# Fitting a nanobody to a Streptomyces AraC family domain

How does a binder cover a leucine-rich surface while satisfying the acidic side chains and loop backbone around it? That is the problem posed by this site on an AraC family ligand binding domain-containing protein from Streptomyces.

Target: MEQALWTRARLGRCGPSLDLLTARFDKHVYSPHAHDEFTVGVCVGGSEVIDYRGGHIRTGPGSIVVLAPDEVHTGGPGNATDGYAYRALYADTTLLTEGTLGGLPHFREPLIDDPELAAAILSTHTELSACPDPLETESR

Starting nanobody: EVQLVESGGGLVQTGDSLRLSCAASGSTSSILVSAWFRQAPGKQRELVARVKYNGKTEYADFAKVRFTISRDTAKQTVYLQMSSLRPEDTAVYYCAVGTLFRDYWGQGTQVTVSS

Co-folded model of the target and the binder:
């Protein structure tokens, strides 16, 4: 069953907002598109193929995908049977850099295979999704 | 949100050892890096050591031989073991953690090393 659940969360009481996606698709294919935001996604099920920067990214569970702002990409099932499921954060690049003490990944590669980093990203996504901006969420 | 509580500071003599503790609570599963910083009077805050989510550690030059950072993930606690303490190690020691979006800081614990 295909689902796309969007949530808008706020970082702190007066902080900036970001968009969060929890998605599961069987056959859905995204046409070429771009976002104003920096995208970080973690595959949680199945496999996705993403056309990006003239190449193909193929994901599996635990894969981290990083898409730079304003860069064209696609998305679709990586095989005929499993569909694909992922959780994504859409954030201004400055939000990611402001939260570091050094020694964190800079998210420079479009595909990252790092299970512990993926788990931390998913943990952040879950916690933010559970505490959405109540008025903004209801209007969507 | 992450809350940090440091403990273990105090007054010691040159040559003594101390272990600082930093207990984290709240959204601790989102922590990607844990670190100790220190600030002596009239000086800038400086890194002592950090440990990343993958277990890799990095130390300031003054700390490489005498100090060890470690993490107990079951207790959500980060330690700084300090050995062979010197008067120049006198400072307020701060625990800090970083997530994707924010750093969180403890209030600090005083370490004073007398001659």

All structures and outcomes here are computed predictions, untested by experiment. Numbering is sequential along each chain, without an antibody scheme. Each trial alters the working design, the best binder so far, and only improvements carry forward.

## K52->S

Problem: What would you expect K52->S in CDR2 to do to binding, if anything?

Solution: Probably weaken it greatly. Lysine rests against target G103, and with serine no reliable complex emerges. Serine may be too short to reach that loop.

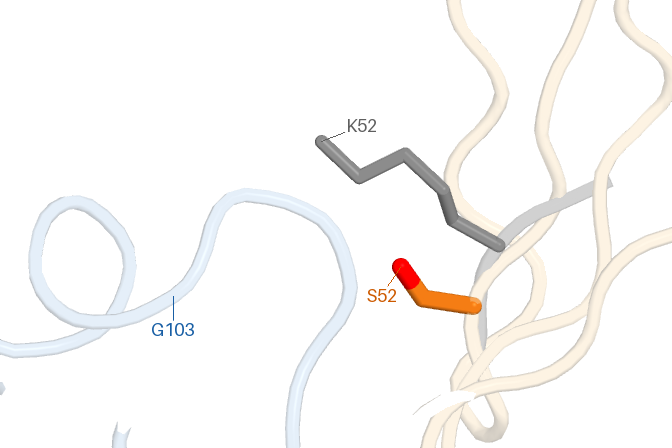
K52->S beside target G103, with the old side chain gray, the new one orange and target residues blue. Dashes in these pictures mark polar contacts in a single prediction; a bond that most other predictions lack is treated as absent in the text.

## A96->G/R102->K

Problem: Is A96->G/R102->K in CDR3 predicted to strengthen or weaken binding?

Solution: It is predicted to strengthen it, and both changes stay. Glycine only grazes target L101, where alanine packs, and neither residue at binder position 102 makes steady contact. A hydrogen bond to target S123 passes from binder S29 to S30. These contacts leave the gain unexplained.

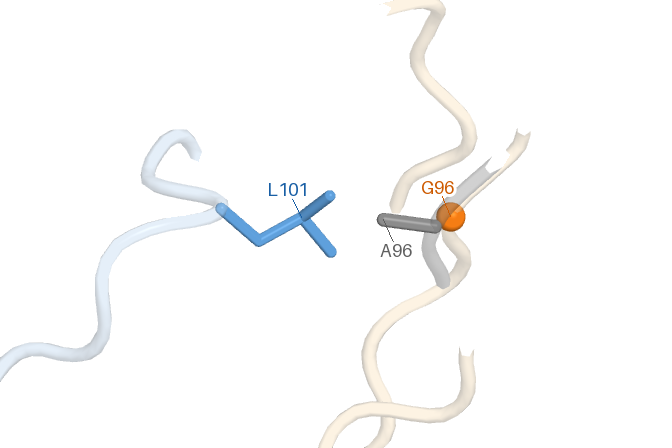
A96->G beside target L101.

## S27->A/L32->K

Problem: Does S27->A/L32->K in CDR1 do anything to predicted binding?

Solution: Yes, it weakens it sharply, leaving no dependable pose. Alanine cannot keep serine's hydrogen bond to target E127, and lysine brings charge where leucine meets target L104, P105 and A120. Either could be responsible.

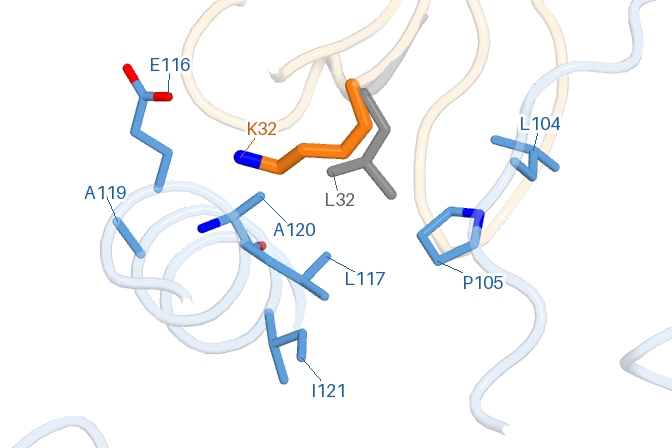
L32->K overlaid on the earlier pose, near target L104, P105 and A120.

## L100->R/F101->H

Problem: Would L100->R/F101->H in CDR3 bind any differently from the working design?

Solution: Yes, it is predicted to bind far more weakly, with its placement uncertain. Leucine lies against target F107, I121 and T124, while phenylalanine nestles among target leucines, including L11, L18 and L128. Charged or polar replacements probably suit this oily surface poorly.

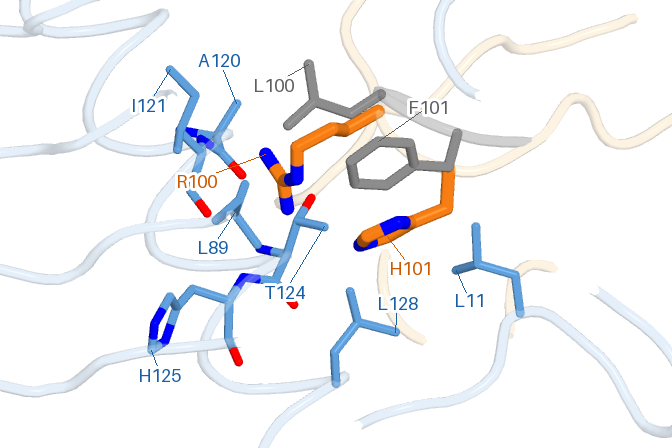
L100->R/F101->H overlaid on the earlier pose, near target L11, I121 and L128.

## Y53->I/F101->N

Problem: Is the nanobody a worse binder after Y53->I/F101->N?

Solution: Yes, much worse in the prediction, which finds no convincing arrangement. In CDR2, isoleucine cannot make tyrosine's hydrogen bond to target D114. Small, polar asparagine seems a poor filling for the target's leucine pocket, though the two effects are inseparable here.

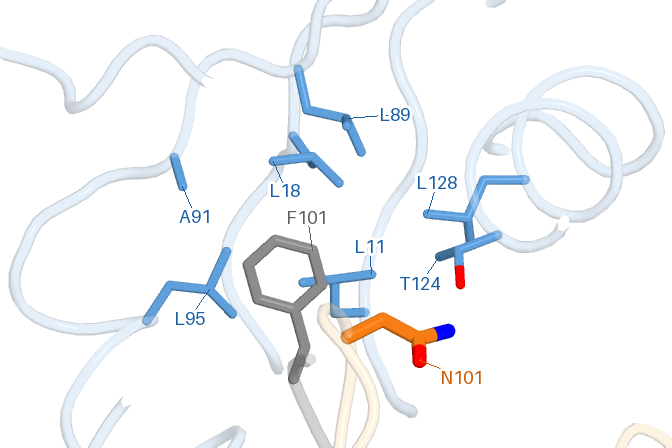
F101->N among target L11, L18, L95 and L128.

## L32->V/F101->Y

Problem: Is L32->V/F101->Y a stronger or weaker binder than the working design?

Solution: Much weaker, as modelled. Valine only skims the target around L104 and A120. Tyrosine keeps target L11, T124 and L128 but loses L18, L89, L95 and L96. Valine's shorter reach and the cost of burying a hydroxyl may both contribute.

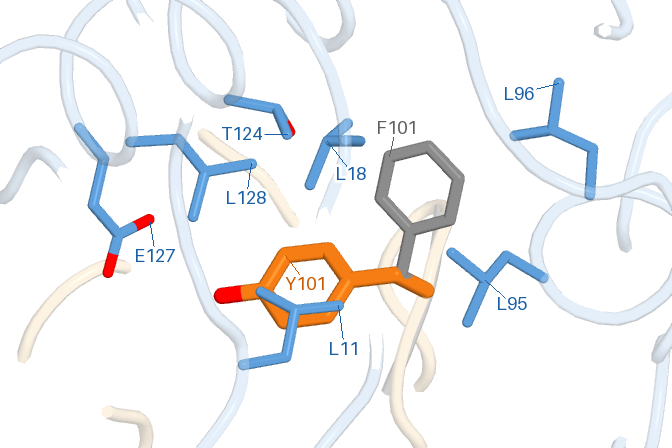
F101->Y among target L11, L18, T124 and L128.

## D103->E

Problem: What would you expect D103->E in CDR3 to do to binding?

Solution: Probably strengthen it, so glutamate joins the working design. Aspartate touches only target L101, whereas glutamate lies along G99, T100 and L101 and hydrogen-bonds to the backbone of the last two. The extra methylene plausibly brings the carboxylate within reach of the loop's amides.

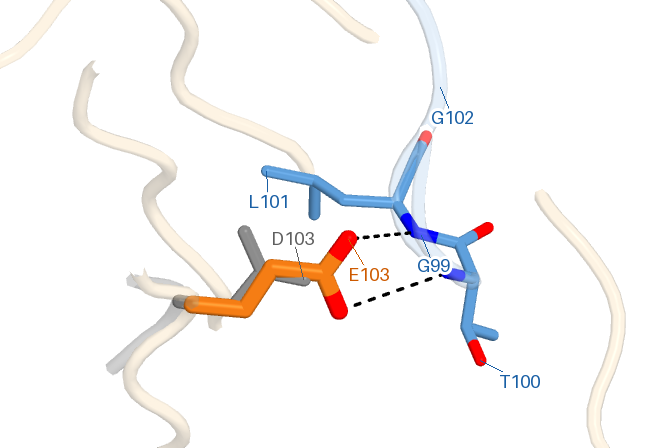
D103->E beside target G99, T100 and L101.

## K102->L/E103->D

Problem: Is K102->L/E103->D predicted to strengthen or weaken binding?

Solution: It is predicted to weaken it severely, with no settled pose. Shortening glutamate probably sacrifices its bonds to the target backbone. Yet earlier designs dock with aspartate, suggesting that leucine also hurts, although the lysine it replaces has no steady contact.

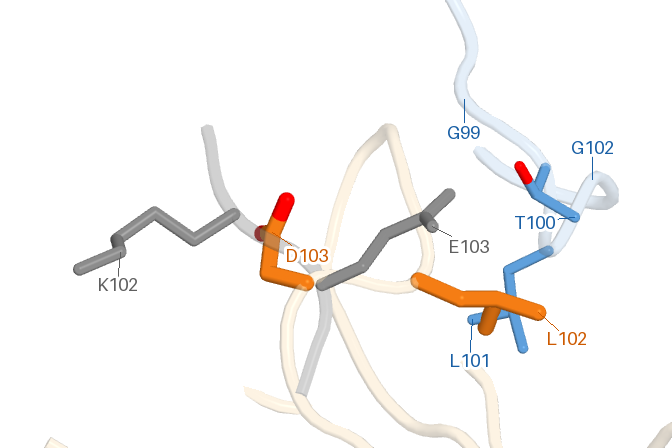
K102->L/E103->D overlaid on the earlier pose, near target G99 through G102.

## Y53->V/L100->M

Problem: Does Y53->V/L100->M affect predicted binding at all?

Solution: Yes, it strengthens it, and both changes carry forward. Leucine by now touches only target F107; flexible methionine also reaches L89 and I121, and its backbone hydrogen-bonds to target T97. Valine keeps tyrosine's contacts with target E116 and L117, while binder N54 takes over the bond to target D114. Either change could supply the gain.

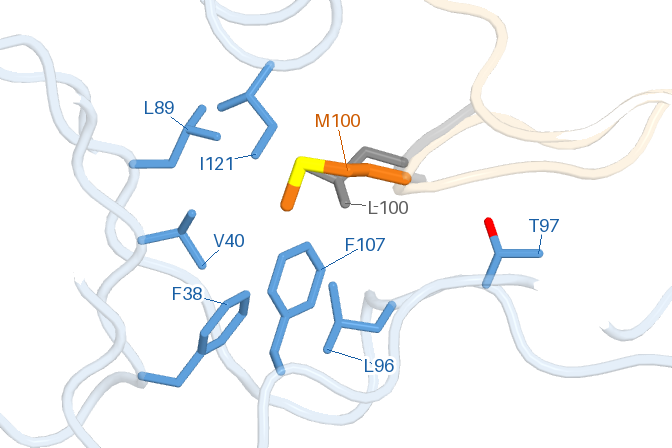
L100->M among target L89, T97, F107 and I121.

## T99->D/F101->Y

Problem: Would T99->D/F101->Y in CDR3 leave the nanobody binding any differently?

Solution: Yes, computed binding is far weaker, and no trustworthy complex forms. Threonine's backbone bonds to target T97. Added charge there may disturb the loop, while tyrosine again brings a hydroxyl to the leucine pocket.

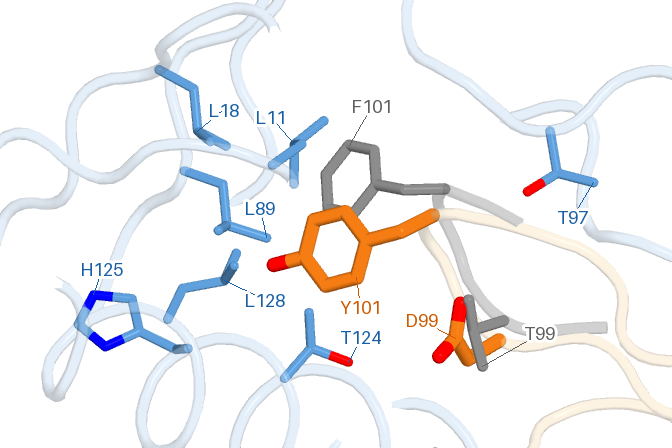
T99->D/F101->Y overlaid on the earlier pose, near target L11, T97 and L128.

## K102->F/E103->D

Problem: Does K102->F/E103->D make a worse binder than the working design?

Solution: Yes, it is expected to bind far worse, and its position is unresolved. Lysine's backbone now bonds to target T97, and glutamate holds target T100 and L101. A bulky ring beside a shorter acid may upset both attachments.

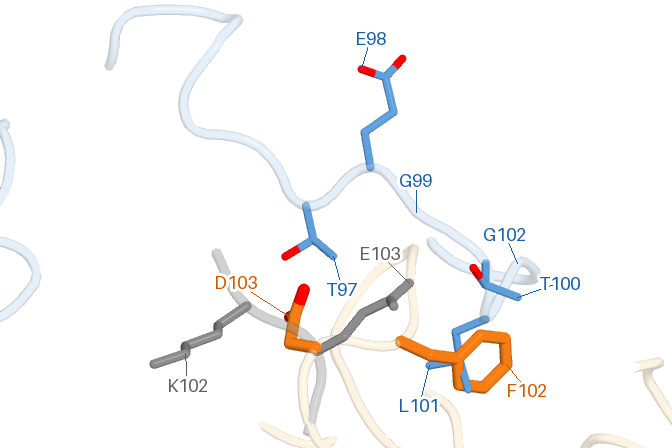
K102->F/E103->D overlaid on the earlier pose, near target T97 through G102.

## E103->P

Problem: Is E103->P a stronger or weaker binder than the working design?

Solution: Far weaker, by prediction, with no reliable docking. Proline lacks the carboxylate that bonds to the backbone of target T100 and L101, and its rigid ring may also distort CDR3.

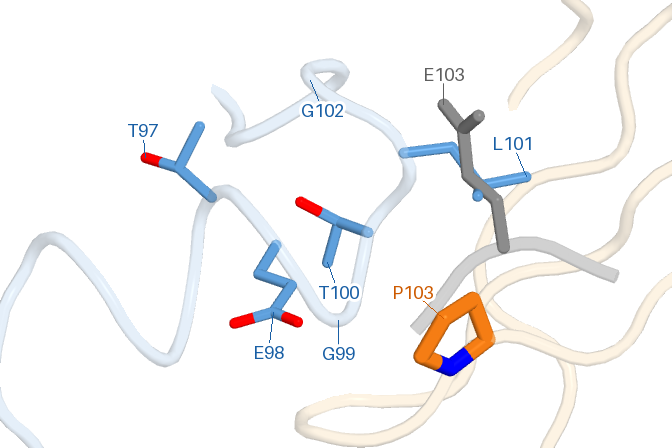
E103->P beside target T97 through G102.

## S30->Y/V33->T

Problem: What would you expect S30->Y/V33->T in CDR1 to do to binding?

Solution: Probably weaken it greatly. Tyrosine touches target T124 and E127 but loses serine's hydrogen bonds to them. Threonine keeps target G103 but loses valine's contacts with L101 and L104. Both polar and nonpolar losses may matter.

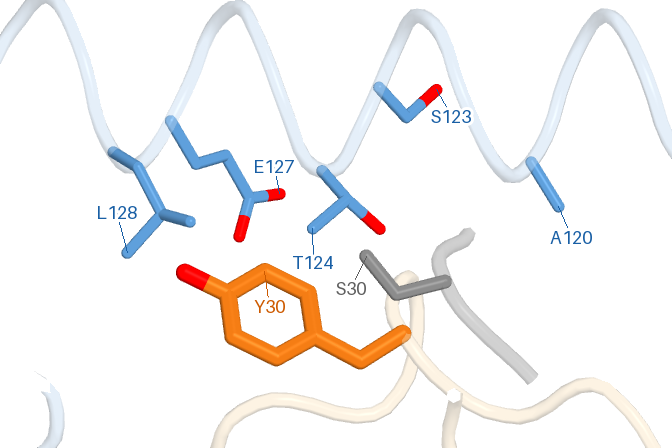
S30->Y beside target T124 and E127.

## L32->V/G98->V

Problem: Is L32->V/G98->V predicted to strengthen or weaken binding?

Solution: It is predicted to weaken it markedly, leaving the pose in doubt. Shortening leucine may loosen its fit against target L104, P105 and L117. In CDR3, glycine just brushes target L101 and L104, and valine might crowd them or strain the loop.

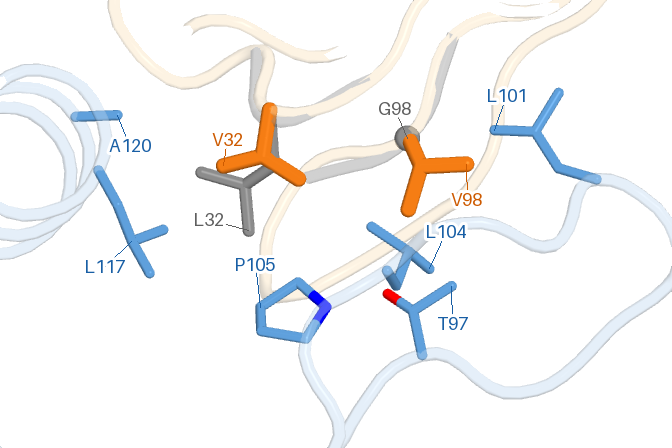
L32->V/G98->V overlaid on the earlier pose, near target L101, L104 and L117.

## G98->H/F101->Y

Problem: Does G98->H/F101->Y do anything to predicted binding?

Solution: Yes, it weakens it drastically, and no clear arrangement appears. Histidine may not fit glycine's space near target L101 and L104, and tyrosine may again clash with the oily pocket that phenylalanine occupies.

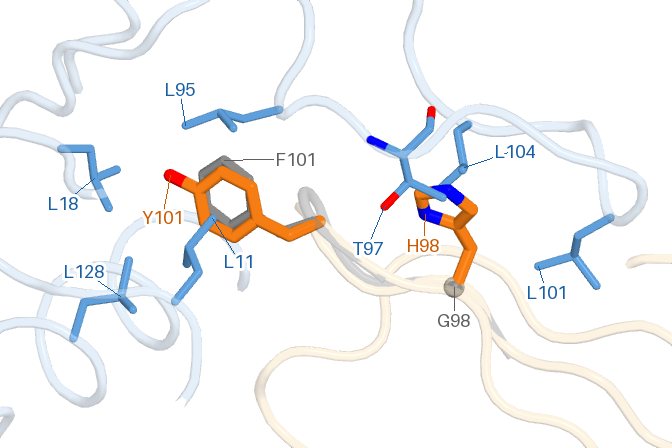
G98->H/F101->Y overlaid on the earlier pose, near target L18, L101 and L104.

## What this target wants

The best design combines Y53->V/A96->G/L100->M/R102->K/D103->E and is predicted to bind far better than the start, with a confidently modelled interface.

Final nanobody: EVQLVESGGGLVQTGDSLRLSCAASGSTSSILVSAWFRQAPGKQRELVARVKVNGKTEYADFAKVRFTISRDTAKQTVYLQMSSLRPEDTAVYYCGVGTMFKEYWGQGTQVTVSS

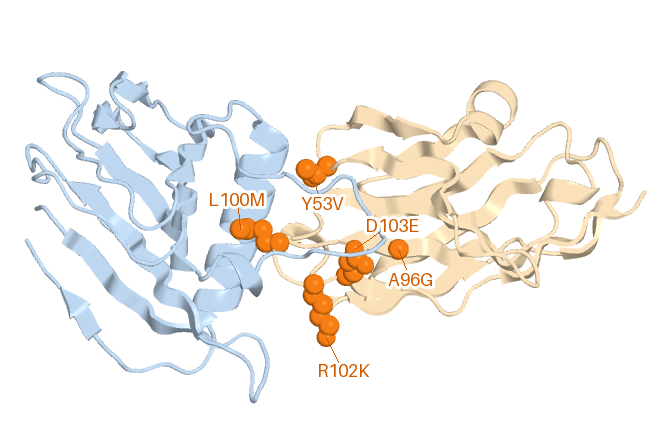
The final complex, target pale blue and binder pale orange, with side chains that differ from the start as orange spheres.

The predictions favor a nonpolar center: binder F101 in the leucine pocket, M100 against target F107 and I121, and binder L32 and V33 against target L104. Around it, they favor well-placed hydrogen bonds, from binder E103 and R50 to the target's loop backbone, binder S27 and S30 to target E127, and binder N54 to target D114. Long K52 and compact G98 also appear worth keeping in the binder.

The clearest changes to avoid are K52->S, E103->P and a return to D103. Polar groups at binder position 101, charge in the oily center, bulk at 98 and hydrophobic residues at 102 also look unfavorable, though that evidence comes from paired changes.